Scientist: How does a binder grip a surface that mixes charged side chains, exposed backbone and small greasy patches? That is the problem posed by this site on a zinc finger CHC2-type domain-containing protein from Betaproteobacteria. Our binder is a nanobody, numbered sequentially along its chain, as is the target.

The target sequence is MNTARFERSTLPDPVAYFNREGLRLVGRGRWRSVVCPFHDDARPSLRVNVDTGAYKCMACGAKGGDVLAFHRQRHGLSFVQAARDLGAMA

The starting nanobody is DVQLVESGGGLVQPGGSLRLSCAASGDTFSRLIMGWYRQAPGKQRELVATIPGIGGGNYADSVKGRFTISRDNAKNTVYLQMNSLRPEDTAVYYCNAIRYDRGGSRYSYWGQGTLVTVSS

In silico complex, binder last:
């Protein structure tokens, strides 16, 4: 039996993921805004791509390429811990 | 509760360097998103830099290339290396920690601040 492996195709849909994390997406279209979780202010400075999960904060510069990177950064998790949390370990 | 104690502030000449430290206690340090903010007299507190538990510093545009944020998770400490200091960097520098619970609630904690004065 093989050990568990990462399966990118099982990562949650970005909109579903951000809703699960309690983050309110503002706006319409591919790029939405949310209050940045990576620095302390109330402005919706984080831009999020709802197709890919890519993100960048226009205020603090926090960025990543998918919901896995976001989950790792927000919660201080290793790759494996975050992948397991997101149901992406087979 | 998280407690934060800053140190390393002082008087420095323009072009000089200074390293700030912030010791954290009261939570699992690797779960904290650490940051530095500053407040100059008569101005609003502003973001300087942040670093999540997994590393990778993020910076305000005004300090990019001059300041480096880092953390030592074994010592529960975050650092701000400030190089090429300018008089406009004069401010009280505050350490910040952000923690999220599993329900997504944010908890934000602040240190008492350490004064940095850049002057001839």
């Amino acid at each position: 039996m093989n050990t568990a492996r990462f399966e990118r195709s099982t990562l949650p849909d970005p909109v579903a993921y951000f809703n699960r994390e309690g983050l309110r997406l503002v706006g319409r279209g591919r790029w939405r805004s949310v209050v940045c979780p990576f620095h302390d202010d109330a402005r919706p400075s984080l831009r999020v791509n709802v197709d890919t999960g890519a993100y960048k904060c226009m205020a603090c510069g926090a960025k990543g390429g998918d919901v896995l990177a976001f989950h790792r950064q927000r919660h201080g998790l290793s790759f494996v811990q975050a992948a397991r949390d997101l149901g992406a370990m087979a | 509760d998280v407690q934060l104690v800053e140190s390393g502030g002082g008087l420095v000449q323009p072009g000089g360097s200074l390293r700030l430290s912030c010791a954290a206690s009261g939570d699992t340090f690797s779960r904290l998103i650490m940051g530095w903010y500053r407040q100059a007299p008569g101005k609003q507190r502003e973001l300087v830099a942040t670093i999540p538990g997994i590393g990778g510093g993020n910076y305000a545009d005004s300090v990019k290339g001059r300041f480096t944020i880092s953390r030592d998770n074994a010592k529960n400490t975050v650092y701000l290396q400030m190089n090429s200091l300018r008089p406009e960097d004069t401010a009280v520098y505050y350490c910040n920690a952000i923690r999220y619970d599993r329900g997504g609630s944010r908890y934000s904690y602040w240190g008492q601040g350490t004064l940095v004065t850049v002057s001839s």

Colleague: All the structures we discuss are computed models, and the outcomes are predictions drawn from them, with nothing measured. The site includes a target loop from Pro37 to Asp41, a stretch around Cys60, and a helix ending at His75. The binder's CDR3 and framework meet the first loop, CDR2 reaches both the Cys60 stretch and the helix, and Ile33 in CDR1 lies against the target's Phe38 and Arg74.

Scientist: The first round is Arg102Tyr, in CDR3. Is that replacement beneficial, detrimental or neutral?

Colleague: Beneficial, by prediction, so it becomes the best design so far. Neither arginine nor tyrosine holds a steady contact here. Elsewhere, the binder's Arg31 gains a hydrogen bond to the target's His75 backbone, while its Arg106 loses one to the Asp41 backbone. The effect may be indirect; the contacts don't settle it.

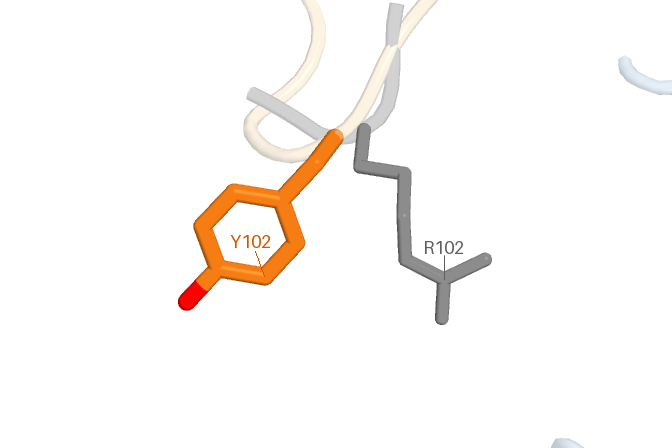
Arg102Tyr has no target residue near enough to draw; close-ups show the old side chain in gray, the new in orange and target residues in blue. Only one of the repeated predictions is pictured each time, with dashes for its possible hydrogen bonds; some don't hold up in repeat predictions, and the text doesn't count them.

Scientist: Ser30Asn, in CDR1: keep or toss?

Colleague: Either, since predicted binding is about the same, and Ser30 stays. Both small polar side chains only graze the target's His75 and Gly76, so there is probably little to gain or lose between them.

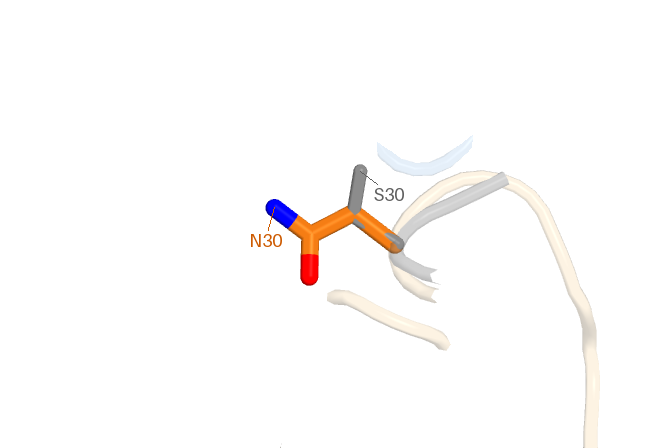
Ser30Asn, with no target residue close enough to be drawn.

Scientist: How would you characterise Asn58Asp, in CDR2?

Colleague: Very unfavourable: predicted binding suffers badly, and we retain Asn58. It rests against the target's Gly61 and Ala62, whereas the variant has no reliable docking arrangement. Aspartate is nearly the same shape, but carries a negative charge and lacks the amide's hydrogen-bond donor. I infer that this uncharged patch cannot repay the cost of stripping water from a carboxylate.

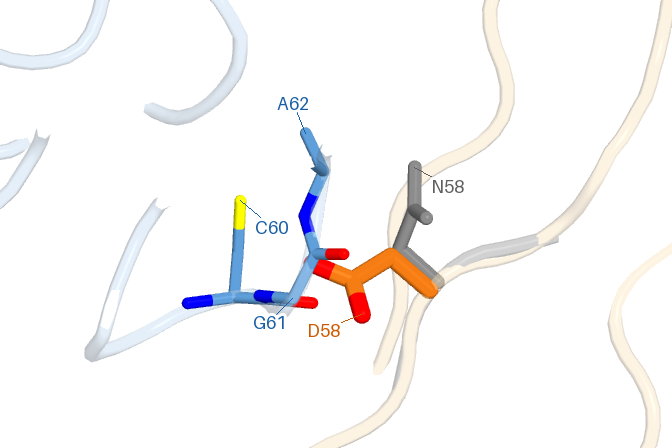
Asn58Asp laid onto the earlier design's pose, beside target Cys60, Gly61 and Ala62.

Scientist: Does Arg31Phe/Asn58Glu disrupt association with the target?

Colleague: Yes, severely in the prediction, so neither is adopted. Arg31 had bonded to the target's His75 backbone and Asn58 had touched Gly61 and Ala62; now the complex cannot be placed with confidence. Phenylalanine's side chain cannot donate that bond, and glutamate again puts acid at 58. Either could be responsible.

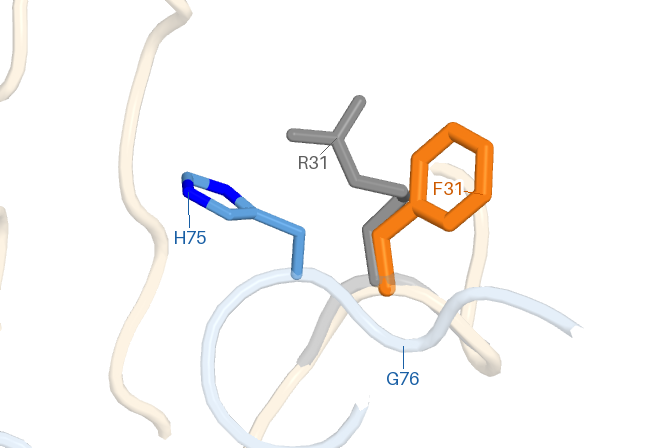
Arg31Phe laid onto the earlier design's pose, near target His75 and Gly76.

Scientist: Would Arg106Gln, in CDR3, make the binder better?

Colleague: Probably not; the prediction is worse, and Arg106 remains. Arginine hydrogen-bonds to the target's His39 backbone, while glutamine finds no lasting partner. A long, positive side chain plausibly suits a loop offering backbone carbonyls and the acidic Asp40 and Asp41.

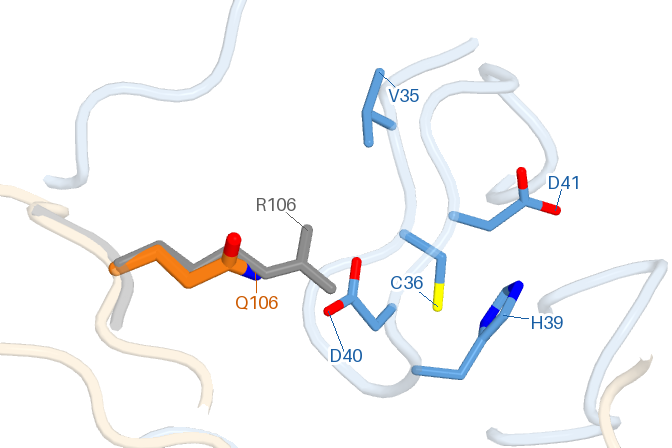
Arg106Gln beside target Cys36, His39, Asp40 and Asp41.

Scientist: Which label fits Tyr100Ile, also in CDR3?

Colleague: Strongly detrimental, as computed, and it is dropped. Tyrosine lies against the target's Pro37 and Arg74 and hydrogen-bonds to the Pro37 backbone. Isoleucine keeps only the Arg74 contact. The binder's Arg31 also loses its His75 bond, although Arg106 gains one to the target's Cys36 backbone. Losing a broad ring and its polar tip together seems costly.

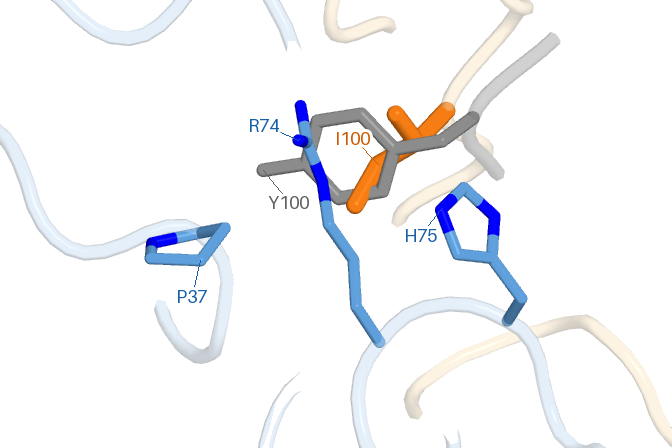
Tyr100Ile among target Pro37, Arg74 and His75.

Scientist: Keep or toss Ile54Gly/Tyr100Phe?

Colleague: Toss; modelled binding falls sharply, and no trustworthy arrangement emerges. Glycine removes the CDR2 side chain that covered the target's Arg72, Gln73 and Gly76. Phenylalanine preserves the ring at 100 but lacks the hydroxyl for bonding to Pro37. Both losses could matter, and this round cannot separate them.

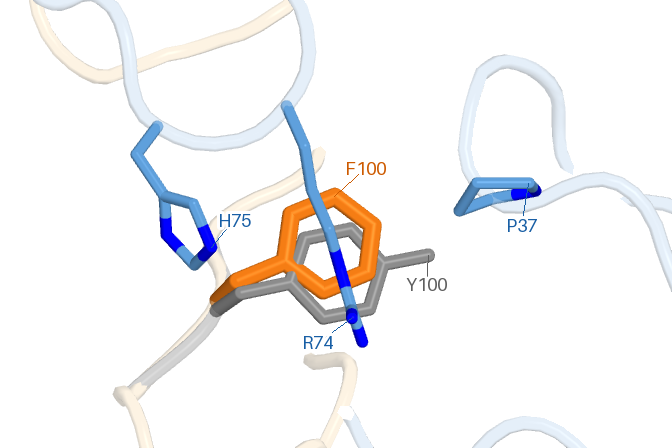
Tyr100Phe with target Pro37, Arg74 and His75.

Scientist: What is the effect of Thr50Pro, in CDR2?

Colleague: Unfavourable in the prediction, so threonine stays. It sits against the target's His39, whereas proline touches Cys60 instead, and the binder's Asn58 loses contact with Ala62. Proline restricts the backbone and removes its amide hydrogen, which may disturb how this segment meets the target.

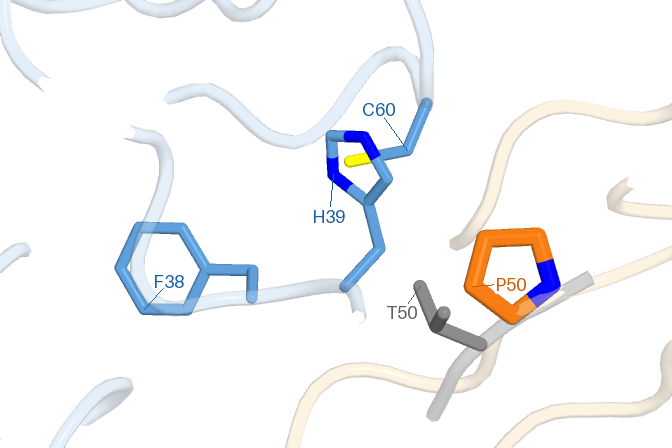
Thr50Pro near target Phe38, His39 and Cys60.

Scientist: Does Asn96Leu/Gly104Tyr, both in CDR3, disrupt association?

Colleague: Yes, association is predicted to weaken, and we leave both behind. The original residues hardly reach the target. Leu96 now presses against its Asp40, and Tyr104 hydrogen-bonds to Glu21 and lies against Glu21 and His75. But the binder's Arg31 loses its His75 bond, and Ile98 loses Asp40. The added bulk may displace existing interactions, so new contacts need not bring a net gain.

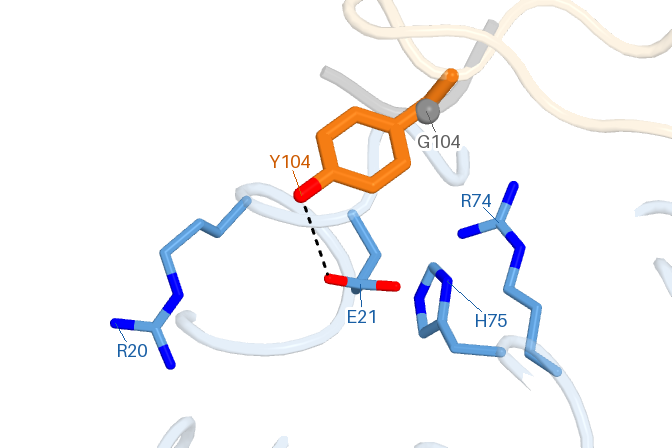
Gly104Tyr near target Arg20, Glu21, Arg74 and His75.

Scientist: Would Arg31Glu/Pro52Ile improve the binder?

Colleague: Probably not; it looks far worse in the model, with no dependable placement, and is discarded. Arg31 had donated a hydrogen bond to the target's His75 backbone, which a carboxylate cannot do. Pro52 had rested against Gln73, and isoleucine might reshape CDR2 there. The blame cannot be divided.

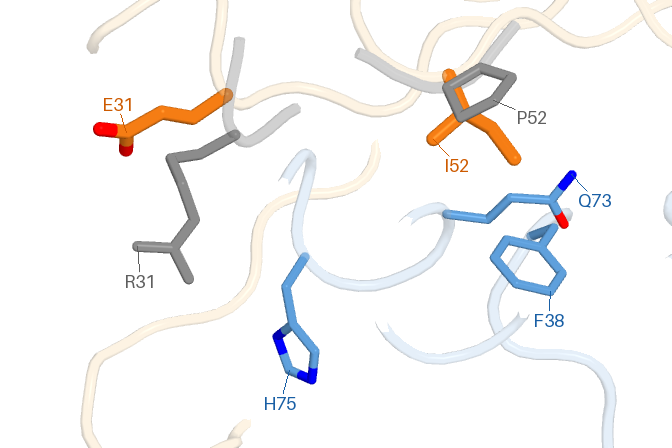
Arg31Glu/Pro52Ile with target Phe38, Gln73 and His75.

Scientist: Is Tyr100Trp beneficial, detrimental or neutral?

Colleague: Predicted to be beneficial, and it joins Tyr102 in the best design so far. Tryptophan preserves tyrosine's contacts with the target's Pro37 and Arg74, including the hydrogen bond to the Pro37 backbone, and also reaches Leu23. Its indole appears to cover more nonpolar surface while still supplying a donor.

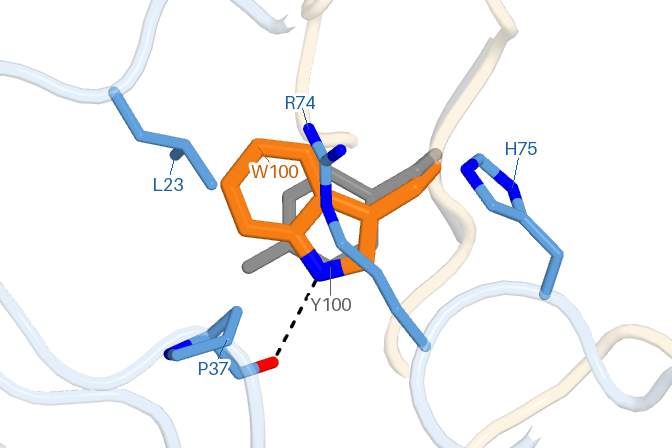
Tyr100Trp among target Leu23, Pro37, Arg74 and His75.

Scientist: Ile33Leu/Tyr59Asn, in CDR1 and CDR2: keep or toss?

Colleague: Toss; computed binding worsens. Isoleucine touches the target's Phe38 and Arg74, but leucine touches only Phe38. The backbone hydrogen bond from position 59 to the target's Cys60 disappears. The binder's Trp100 also loses Leu23 and Asn58 loses Ala62, though Gly104 gains a backbone bond with Glu21. The fit seems to shift, but neither replacement is tested alone.

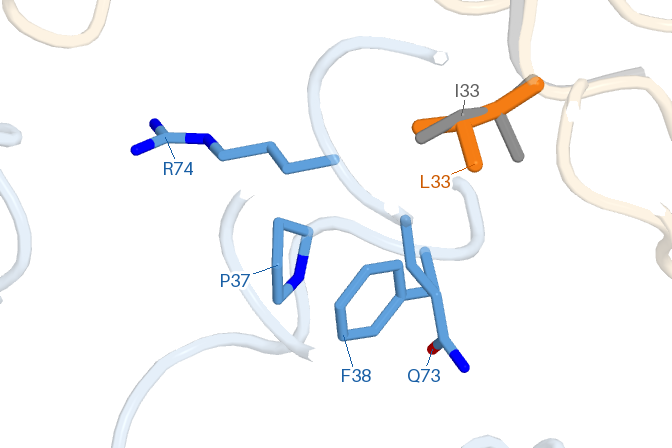
Ile33Leu beside target Pro37, Phe38, Gln73 and Arg74.

Scientist: How would you characterise Asn58Asp/Asn96Gly?

Colleague: Highly unfavourable for predicted binding, so both asparagines stay. Asn58 had met the target's Gly61 and Ala62, and Asn96 had just brushed Asp40; the variant has no convincing bound position. Asn58Asp did similar damage alone, so it could account for this, leaving glycine's effect unknown.

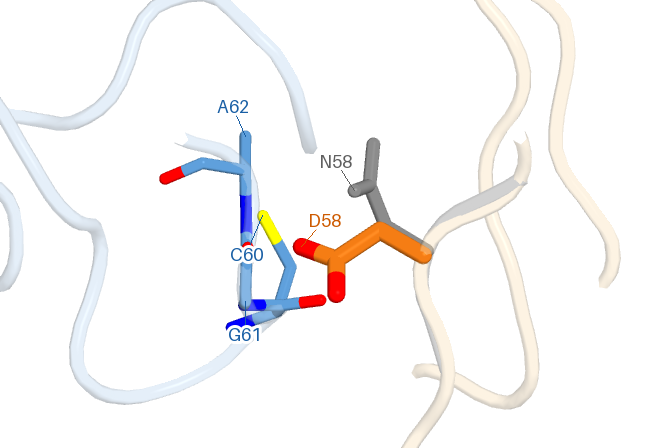
Asn58Asp laid onto the earlier design's pose, next to target Cys60, Gly61 and Ala62.

Scientist: Does Ile54Thr/Tyr59Leu, both in CDR2, disrupt association?

Colleague: No, association is predicted to improve, and both enter the best design so far. Threonine keeps isoleucine's contacts with the target's Arg72 and Gly76 but gives up Gln73. Leu59 lacks the backbone bond to Cys60, and the binder's Tyr37 and Asn58 lose packing against Asp40 and Ala62, respectively. These losses don't explain the gain. A smaller, polar residue might suit the helix end, but neither replacement can claim the credit.

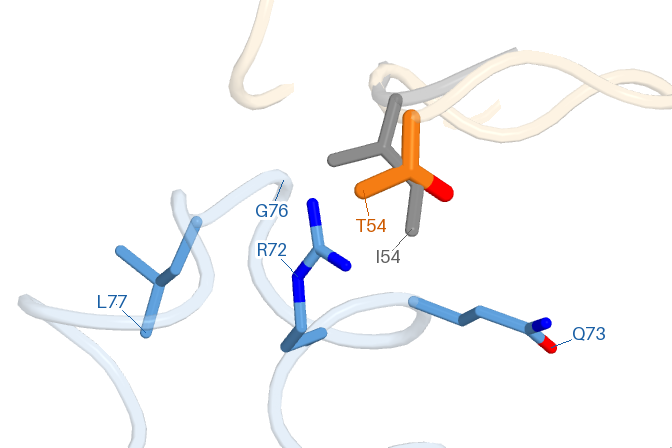
Ile54Thr beside target Arg72, Gln73, Gly76 and Leu77.

Scientist: Would Trp100Leu make the binder better?

Colleague: Probably not; it is predicted to be much worse, so tryptophan stays. Leucine still touches the target's Pro37 and Arg74, but loses Leu23 and the Pro37 hydrogen bond. The binder's Arg31 loses its bonds to His75, and Ile33 loses Arg74. New bonds from Asp101 to the target's Arg74, and from Arg106 to the Cys36 and His39 backbones, apparently cannot compensate.

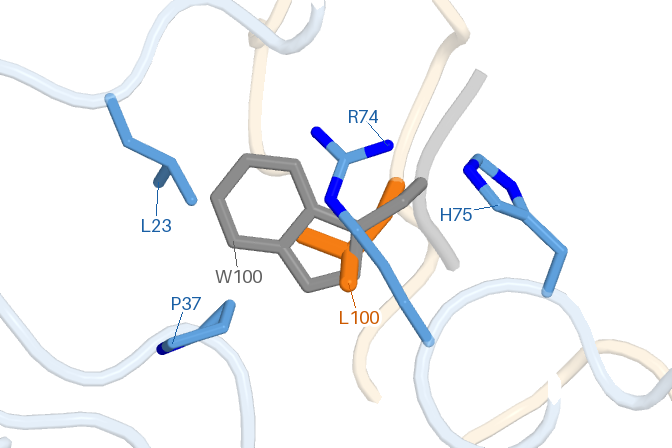
Trp100Leu with target Leu23, Pro37, Arg74 and His75.

Scientist: And which label for Trp100Phe?

Colleague: Detrimental by a wide predicted margin, and it is set aside. Phenylalanine likewise keeps the target's Pro37 and Arg74 while losing Leu23 and the hydrogen bond. The binder's Arg31 loses its bond to the His75 side chain and Tyr102 loses contact with His71, while Arg106 gains a bond to the His39 backbone. An aromatic ring alone seems insufficient: tyrosine and tryptophan both offer a donor that isoleucine, leucine and phenylalanine lack.

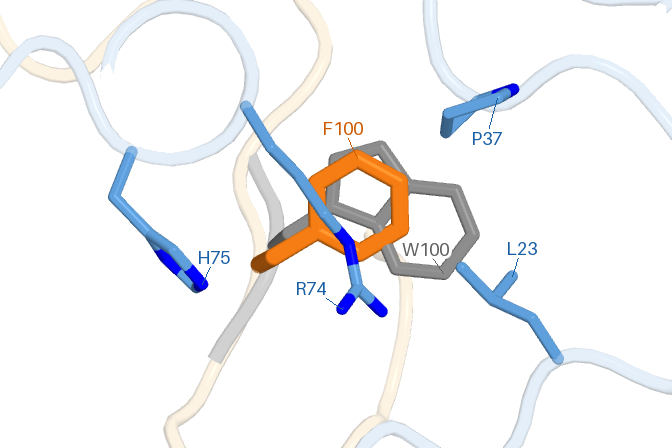
Trp100Phe amid target Leu23, Pro37, Arg74 and His75.

Scientist: Which design comes out best overall?

Colleague: The one carrying Ile54Thr/Tyr59Leu/Tyr100Trp/Arg102Tyr. It is predicted to bind far better than the start, with a confidently modelled interface.

Its sequence is DVQLVESGGGLVQPGGSLRLSCAASGDTFSRLIMGWYRQAPGKQRELVATIPGTGGGNLADSVKGRFTISRDNAKNTVYLQMNSLRPEDTAVYYCNAIRWDYGGSRYSYWGQGTLVTVSS

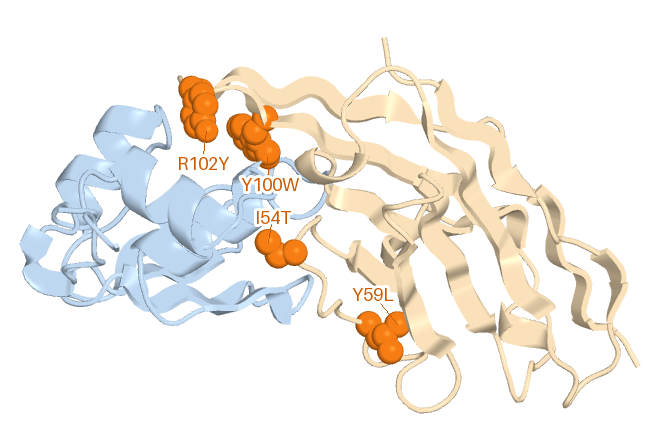
The whole final complex, with the target pale blue, the binder pale orange and side chains that differ from the start as orange spheres.

Scientist: So what does this target want from a binder?

Colleague: The predictions favour a large aromatic side chain with a hydrogen-bond donor at binder position 100, preferably tryptophan, spanning the target's Leu23, Pro37 and Arg74. They also favour Tyr102, which in the final model lies against the target's His71 and His75 and bonds to Asp85. Along that helix, the binder's Arg31 bonds to His75, Ile33 meets Arg74, and Pro52 and Thr54 cover the end.

Polar partners surround the target's Asp40: Arg106 forms a salt bridge, Ser108 and Trp110 hydrogen-bond to its side chain, and Tyr37 to its backbone. The binder's Leu47, Thr50 and Ile98 enclose the neighbouring His39, and neutral Asn58 rests on Gly61. Of these, only Thr50, Asn58 and Arg106 are tested directly.

The predictions argue against acid at 58, proline at 50, glutamine at 106 and, at 100, a hydrophobic side chain with nothing to donate to the target's Pro37 backbone.